# Reading a nanobody interface on an Eimeria ADF-H domain

The surface our binder covers is built around a helical face of the target, an ADF-H domain-containing protein from Eimeria. A proline-rich loop lies on one side of it, and a strand on the other. The binder is a nanobody, numbered sequentially along its chain rather than by an antibody scheme.

Target sequence: MEAPKGLSENLQAREPRPPGVYTLHADVELLLDQIRQGTCKDSIIQLLVDPETCQISAKKTLPFDSSSRKERLNWILCSAKEEGPSLFVFRIDLRSNSPEWALLVWAPKSSLSVAERAFYFTALSWLSSSFVDTNLPREFYVTEEAEMPVFKWT

Starting nanobody: QVQLQESGGGLVQAGGSLRLSCAASGTIISNNVMGWYRQAPGKEREFVAAIFRRDITLYADSVKGRFTISRDNAKNTVYLQMNSLKPEDTAVYYCAVLAPPSPRSPLEFYWGQGTQVTVSS

The predicted pose of the binder on its target:
């Protein structure tokens, strides 16, 4: 597999650089295209980042339906606890033709070093830039359960 | 083209302070991930500090409470204020930014050339 555009150069005799060029698995590219086109049928998407390859792939999704706000927050919390470090792409609103999306990184300080948390935080920031054709998403950087945002689903 | 220029390194006695600067050109740092890494002779490059979108910060445990990362959007510059310096802080310090190489390009990491910090006992 080839590296993403814009990240394949570094032919200079440069000294040490951080490893990893984040890439998207095809399933994530598809979901992002659906979000951009307004055709995505999911309300929450859990993504994993492979720390060795830096590839971001989809783990599971929650379909857009009439689930309660508490159930959706619980879904994120349970999924994060089950899988460990994760990114989430999710709708802030649940009612409109023009949905607002947000991003959340779960990088628990209970199990991750600061360098590992920086890796996942950077992955979220990198992913956020992939939404250049949409409204700039809100970003939540979470290292413990108490930091989870209070969602007001409208 | 994104370019980073570090400055502010030098020789300082233990307990002293230095402020490193990293001036960026070819990008706007206010919405980018900026960080500082360091490499001591014979060791691997290690994370020191980063500032993320919305000014979220992270610090390595070895520098937490002594170092402060910040940025000045008007000057397009990121800083590392280093207080209570110790001989083990001796290293080449590198600034890094995650930025697009050109408009509408994917983001990639850019590194400065490094600045030497030497802390004598």
């Amino acid at each position: 597999m080839e590296a993403p555009k814009g990240l394949s150069e570094n032919l200079q005799a440069r000294e040490p650089r951080p490893p990893g060029v984040y890439t998207l698995h095809a399933d994530v590219e598809l979901l992002l295209d659906q979000i951009r086109q307004g055709t995505c049928k999911d309300s929450i998407i859990q993504l994993l980042v492979d720390p060795e390859t830096c590839q971001i792939s989809a783990k599971k999704t929650l379909p857009f339906d009439s689930s309660s706000r508490k159930e959706r927050l619980n879904w994120i919390l349970c999924s994060a606890k089950e899988e460990g470090p994760s990114l989430f792409v999710f709708r802030i609103d649940l009612r409109s033709n023009s949905p607002e999306w947000a991003l959340l990184v779960w990088a628990p300080k209970s199990s991750l070093s600061v360098a590992e948390r920086a890796f996942y935080f950077t992955a979220l920031s990198w992913l956020s830039s992939s939404f250049v054709d949409t409204n700039l998403p809100r970003e939540f950087y979470v290292t413990e359960e108490a930091e989870m945002p209070v969602f007001k689903w409208t | 083209q994104v370019q980073l220029q570090e400055s502010g390194g030098g020789l300082v006695q233990a307990g002293g302070s230095l402020r490193l600067s990293c001036a960026a050109s070819g990008t706007i740092i206010s919405n980018n991930v900026m960080g500082w890494y360091r490499q001591a002779p014979g060791k691997e490059r290690e994370f020191v500090a980063a500032i993320f979108r919305r000014d979220i910060t992270l610090y390595a445990d070895s520098v937490k409470g002594r170092f402060t990362i910040s940025r000045d959007n008007a000057k397009n510059t990121v800083y590392l204020q280093m207080n209570s310096l110790k001989p083990e802080d001796t290293a080449v310090y590198y600034c890094a930014v995650l930025a697009p190489p050109s408009p509408r390009s994917p983001l990639e990491f850019y590194w400065g050339q490094g600045t030497q910090v030497t802390v004598s006992s």

All structures here are computed, and the effect of each substitution is inferred from those predictions rather than measured. Each candidate is made from, and compared with, the best design so far, which we call the reference. Substitutions are always in the binder and come in pairs, so an outcome belongs to both.

## R to P at position 53, L to R at position 58

This candidate is predicted to associate with the target far less readily than the reference. In the starting design's CDR2, R53 forms a salt bridge with target E139, while L58 rests against target V114, R117, A118 and F121. The candidate has no reliable pose, so we reason from what is removed. Proline cannot make the salt bridge, and arginine would bring positive charge to a largely nonpolar patch beside target R117.

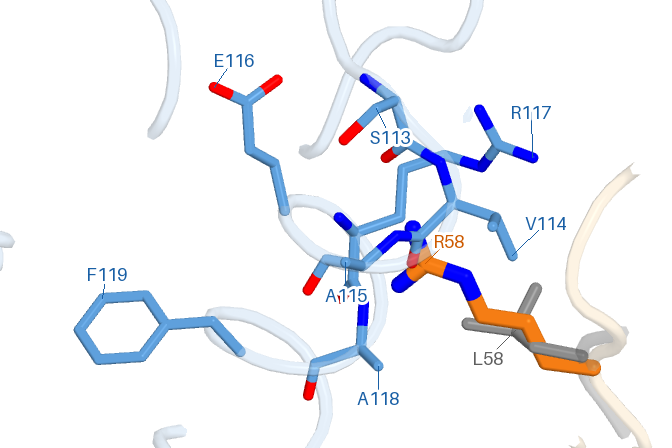
L to R at position 58, overlaid on the earlier pose near target V114, R117 and A118, with the old side chain gray, the new one orange and target residues blue. Dashes in these pictures mark polar contacts in a single prediction; the text counts only contacts that most of the models share.

## F to L at position 52, R to E at position 53

With L52 and E53, predicted binding comes out much weaker than for the reference, and no dependable pose emerges. The ring of F52 in CDR2 lies on target A118 and F121, and leucine offers less flat surface. Glutamate at 53 would face target E139, plausibly turning attraction into repulsion.

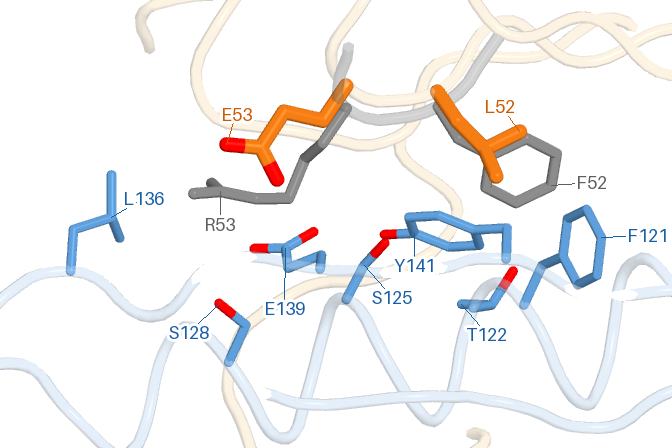
F to L at position 52 and R to E at position 53, overlaid on the earlier pose near target F121, E139 and Y141.

## V to T at position 33, F to I at position 109

This mutant looks like an improvement in predicted binding. In CDR1, V33 only grazes target T122 and S125. Threonine has nearly the same shape but carries a hydroxyl, and it hydrogen bonds to S125. In CDR3, F109 contacts target P18 and T122, whereas I109 settles against P19 and G20 of the loop. Either change could explain the gain, and both are carried into the new reference.

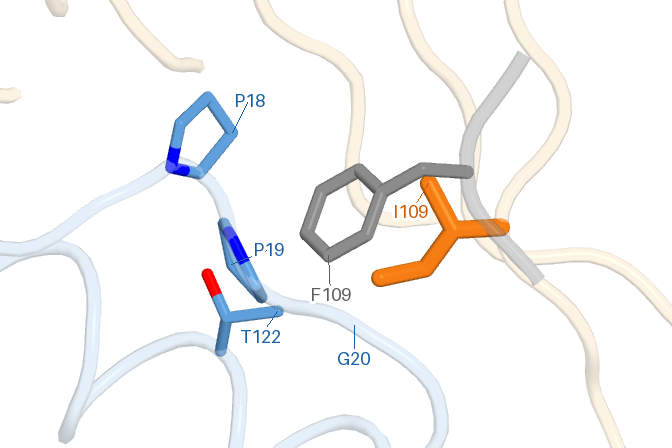
F to I at position 109, with target P18, P19, G20 and T122.

## I to R at position 56, L to Q at position 107

Versus the reference, this variant is expected to be the weaker binder. In CDR2, R56 keeps the isoleucine's contacts with target F121 and Y141 and adds a hydrogen bond to the Y141 backbone. In CDR3, L107 lies against target W126 and S129, with a backbone hydrogen bond to W126. Q107 instead meets target V21 and bonds to the backbone of Y22. The new hydrogen bonds may not make up for leaving the helix.

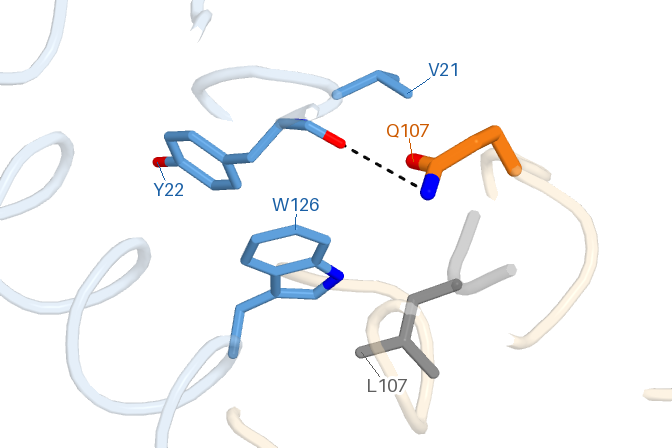
L to Q at position 107 near target V21, Y22 and W126, with the old binder overlaid on the new pose.

## R to F at position 54, L to P at position 107

Against the reference, this pair likely loses on predicted binding. R54 in CDR2 only brushes target P137, R138 and E139, while F54 presses on E139. P107 sits on target V21, giving up W126 and S129. Elsewhere, binder Y37 and P103 reach target P19 and V132 respectively, and binder R53 leaves target S125. Again the loss coincides with position 107 leaving the helix, though we cannot say which substitution moves it.

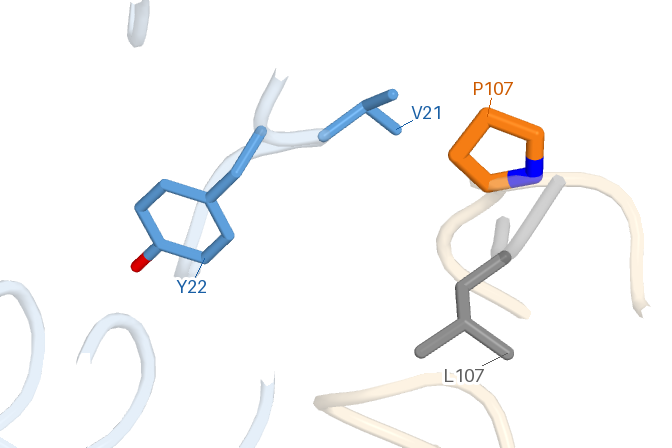
L to P at position 107 near target V21 and Y22, with the old binder overlaid on the new pose.

## F to S at position 52, R to D at position 54

These substitutions are predicted to impair binding severely, leaving no trustworthy pose. In the current reference, F52 spans target A118, F121, T122 and Y141, a patch that serine is probably too small and polar to cover. D54 would also place negative charge near target E139.

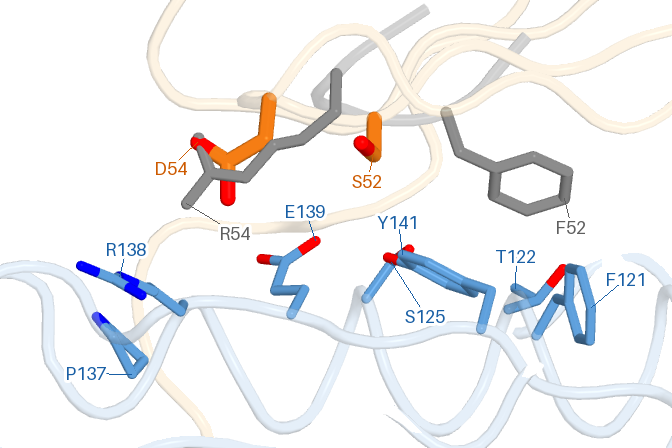
F to S at position 52 and R to D at position 54, with target F121, T122, E139 and Y141.

## I to S at position 56, R to K at position 104

This candidate is expected to associate far less readily than the reference, and its placement is uncertain. R104 in CDR3 has no consistent target contact, and lysine preserves its charge. The likelier cause is S56, which removes nonpolar bulk from between the binder and target F121 and Y141.

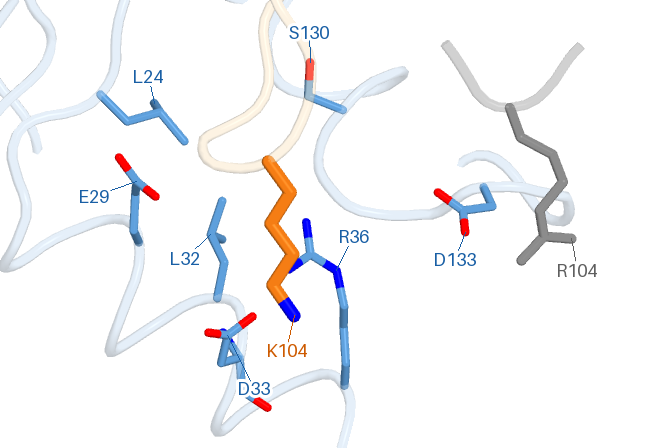
R to K at position 104, overlaid on the earlier pose near target E29, D33 and D133.

## L to N at position 58, L to I at position 98

With N58 and I98, modelled binding comes out much weaker, with no convincing pose. Asparagine is close to leucine in size, but its polar amide seems a poor match for target A118 and F121. L98 in CDR3 rests on target S125 and W126. Isoleucine branches closer to the backbone, which could disturb that fit too.

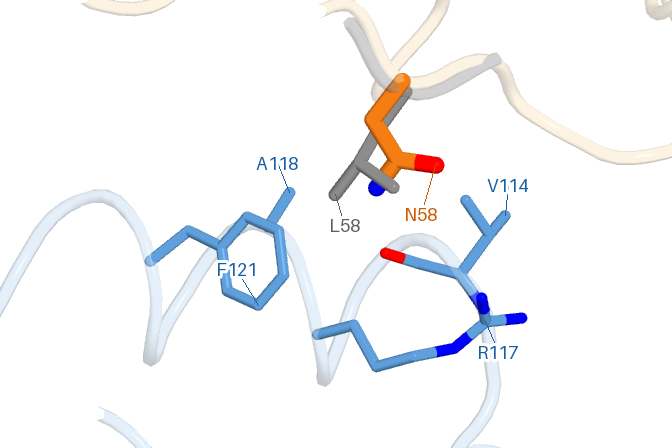
L to N at position 58, overlaid on the earlier pose near target V114, R117, A118 and F121.

## T to N at position 33, F to E at position 52

In the prediction, this mutant looks like a large step backward and finds no reliable pose. Asparagine can hydrogen bond, but may not reproduce the geometry of T33 with target S125. Glutamate replaces the ring at 52 with a charge, which would be costly to bury against target F121 and Y141.

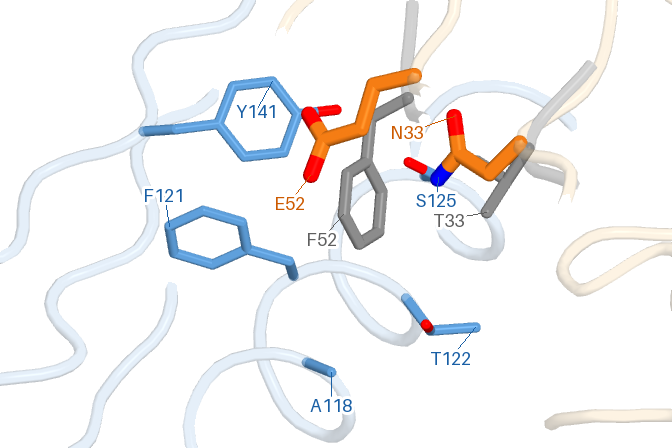
T to N at position 33 and F to E at position 52, overlaid on the earlier pose near target F121, S125 and Y141.

## R to K at position 54, L to F at position 98

Versus the reference, this variant is predicted to be the weaker binder. K54 contacts target E139, which R54 only skims. F98 lies on target T122 instead of the leucine's partners, S125 and W126. Binder R53 and L107 gain contact with target S128 and Y22 respectively. Those additions may not compensate for a ring that fits the leucine's site poorly.

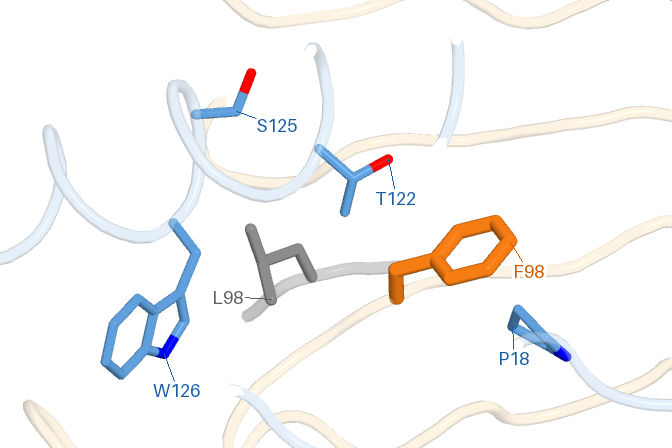
L to F at position 98, with target P18, T122, S125 and W126.

## R to L at position 53, L to G at position 58

This pair likely loses heavily on predicted binding, and no credible pose remains. R53 contacts target S125 and pairs with E139, a charge interaction leucine cannot supply. Glycine removes the entire side chain covering target R117, A118 and F121. Either loss could be enough.

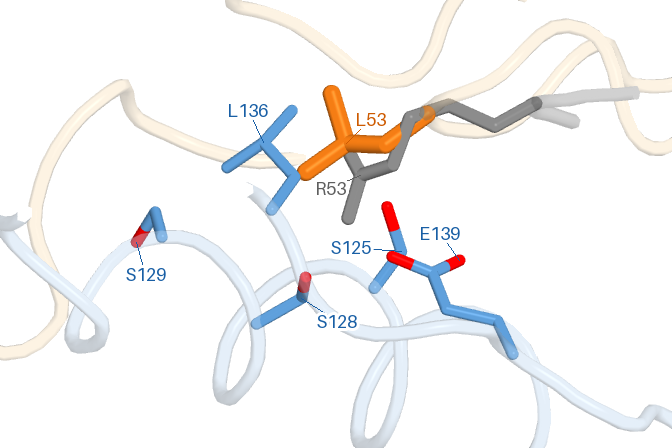
R to L at position 53, with target S125, S128 and E139.

## F to Q at position 52, Y to F at position 59

These substitutions are expected to impair binding greatly, and the pose is unresolved. Y59 in CDR2 makes only glancing contact with target V114, and phenylalanine removes just its hydroxyl. Suspicion falls mainly on Q52, which puts a flexible polar side chain where a ring meets target F121 and Y141.

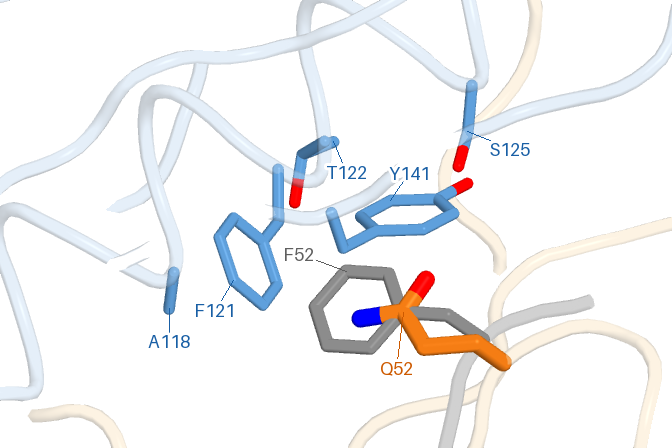
F to Q at position 52, overlaid on the earlier pose near target A118, F121, T122 and Y141.

## F to L at position 52, R to H at position 104

This candidate is predicted to associate far less readily than the reference, again without a dependable pose. Here L52 appears with R53 intact, and its partner substitution is at a position with no persistent target contact. An indirect effect of H104 remains possible, but the simpler inference is that position 52 needs aromatic shape as well as hydrophobicity.

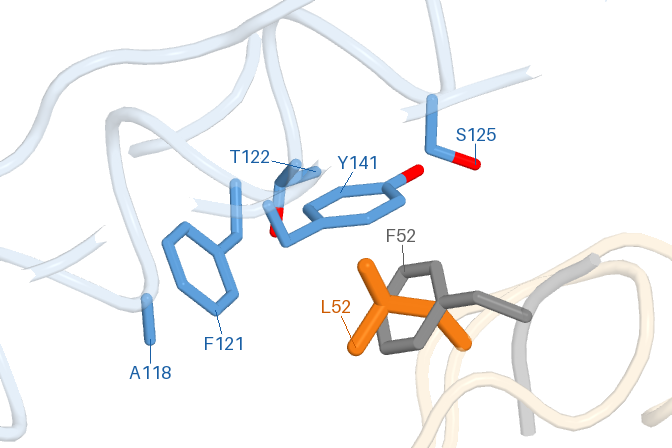
F to L at position 52, with target A118, F121, T122 and Y141.

## Y to W at position 59, I to R at position 109

With W59 and R109, predicted binding comes out about equal to the reference. Tryptophan, like tyrosine, only grazes target V114. R109 trades the isoleucine's packing on target P19 and G20 for contact with P18 and a hydrogen bond to the P19 backbone. Binder L98 also gains a backbone-to-backbone hydrogen bond with target G20. The loop seems to accept either arrangement, and we keep the reference.

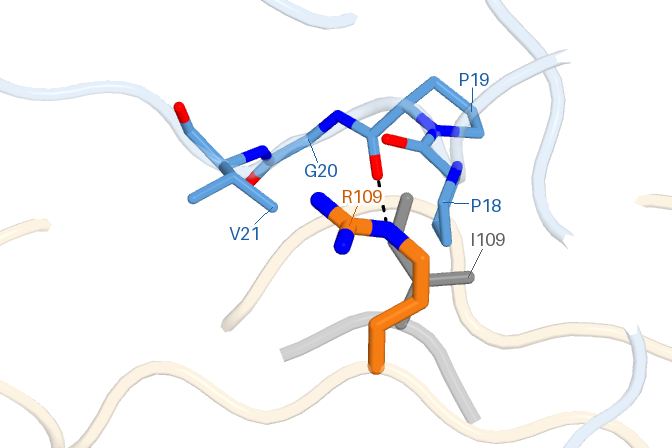
I to R at position 109 near target P18, P19 and G20, with the old binder overlaid on the new pose.

## P to H at position 100, L to P at position 107

This mutant looks like an improvement in modelled binding. P100 in CDR3 has no stable target contact, whereas H100 rests on target S129. P107 preserves the leucine's packing on target W126 and S129 and its backbone hydrogen bond to W126. Binder R53 loses contact with target S125.

Recall that P107, paired with F54, leaves the helix, so proline alone does not guarantee this arrangement. The added histidine contact may explain the gain, but it is never tested alone. Both substitutions enter the new reference.

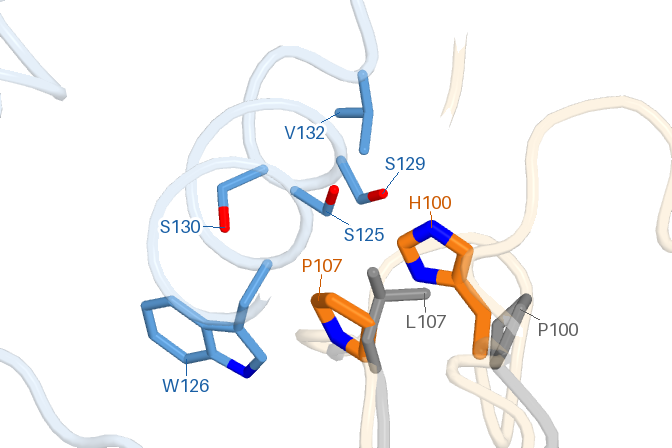
P to H at position 100 and L to P at position 107, with target W126, S129 and S130.

## R to L at position 54, E to Y at position 108

Versus the reference, this variant is expected to be the weaker binder. L54, like the arginine, has only marginal contact with target E139. E108 in CDR3 has no regular partner, and Y108 just brushes target P18 and V21. The pose shifts, and framework residues Y37 and R45 both lose target P18. That lost packing may be the cost.

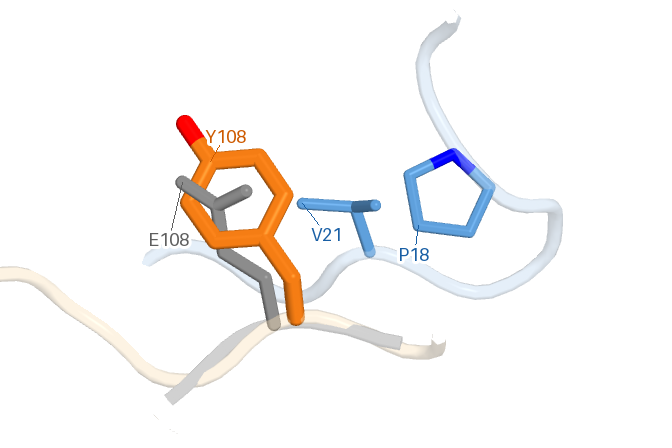
E to Y at position 108, with target P18 and V21.

## N to T at position 31, D to G at position 55

Against the reference, this pair likely ties on predicted binding. N31 in CDR1 makes no lasting contact, and T31 only skims target S129. Position 55 in CDR2 stays clear of the target with either residue. Both appear peripheral, and the reference stands.

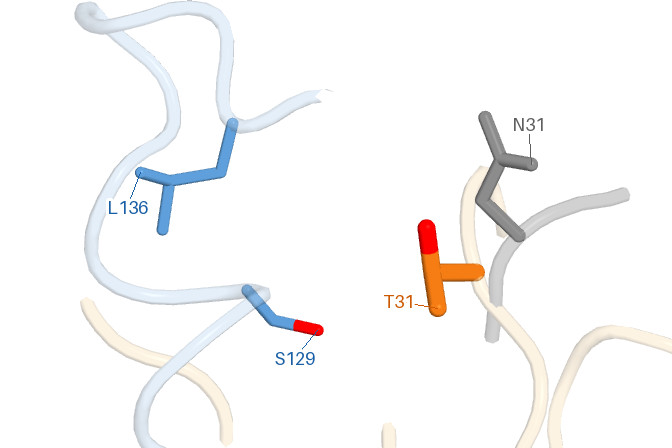
N to T at position 31, with target S129 and L136.

## What this surface asks of a binder

The best design carries V to T at position 33, P to H at position 100, L to P at position 107 and F to I at position 109. It is predicted to bind far better than the start, although confidence in its interface is only moderate.

Final nanobody: QVQLQESGGGLVQAGGSLRLSCAASGTIISNNTMGWYRQAPGKEREFVAAIFRRDITLYADSVKGRFTISRDNAKNTVYLQMNSLKPEDTAVYYCAVLAHPSPRSPPEIYWGQGTQVTVSS

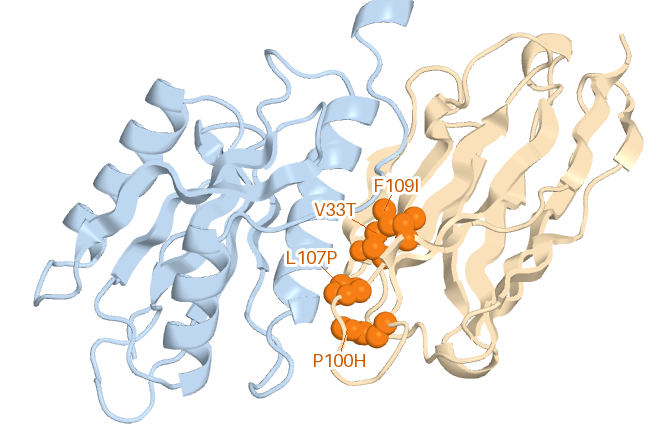
The whole final complex, with the target pale blue, the binder pale orange and side chains that differ from the start as orange spheres.

Because substitutions come in pairs, each preference is an inference. The predictions favor nonpolar CDR2 side chains around target F121 and Y141: phenylalanine at 52, isoleucine at 56 and leucine at 58, with framework F47 covering target V114, A115 and A118. Beside them, they favor arginine at 53, which pairs with target E139 and, in the final design, hydrogen bonds to target S128.

Further along the helix, the favored arrangement has a small hydroxyl-bearing residue at 33 for target S125, leucine at 98 against target S125 and W126, histidine at 100 on target S129, and proline at 107 holding target W126. At the target loop, position 109 accepts isoleucine or arginine, while framework Y37, R45 and W111 rest on target P18.

The predictions disfavor losing the ring at 52, shrinking or adding polarity at 56 or 58, removing the charge at 53, and pulling 98 or 107 away from target W126. Every candidate that replaces R54 also fares worse, although its sparse contacts do not explain why. Above all, they favor new contacts that leave the existing packing in place.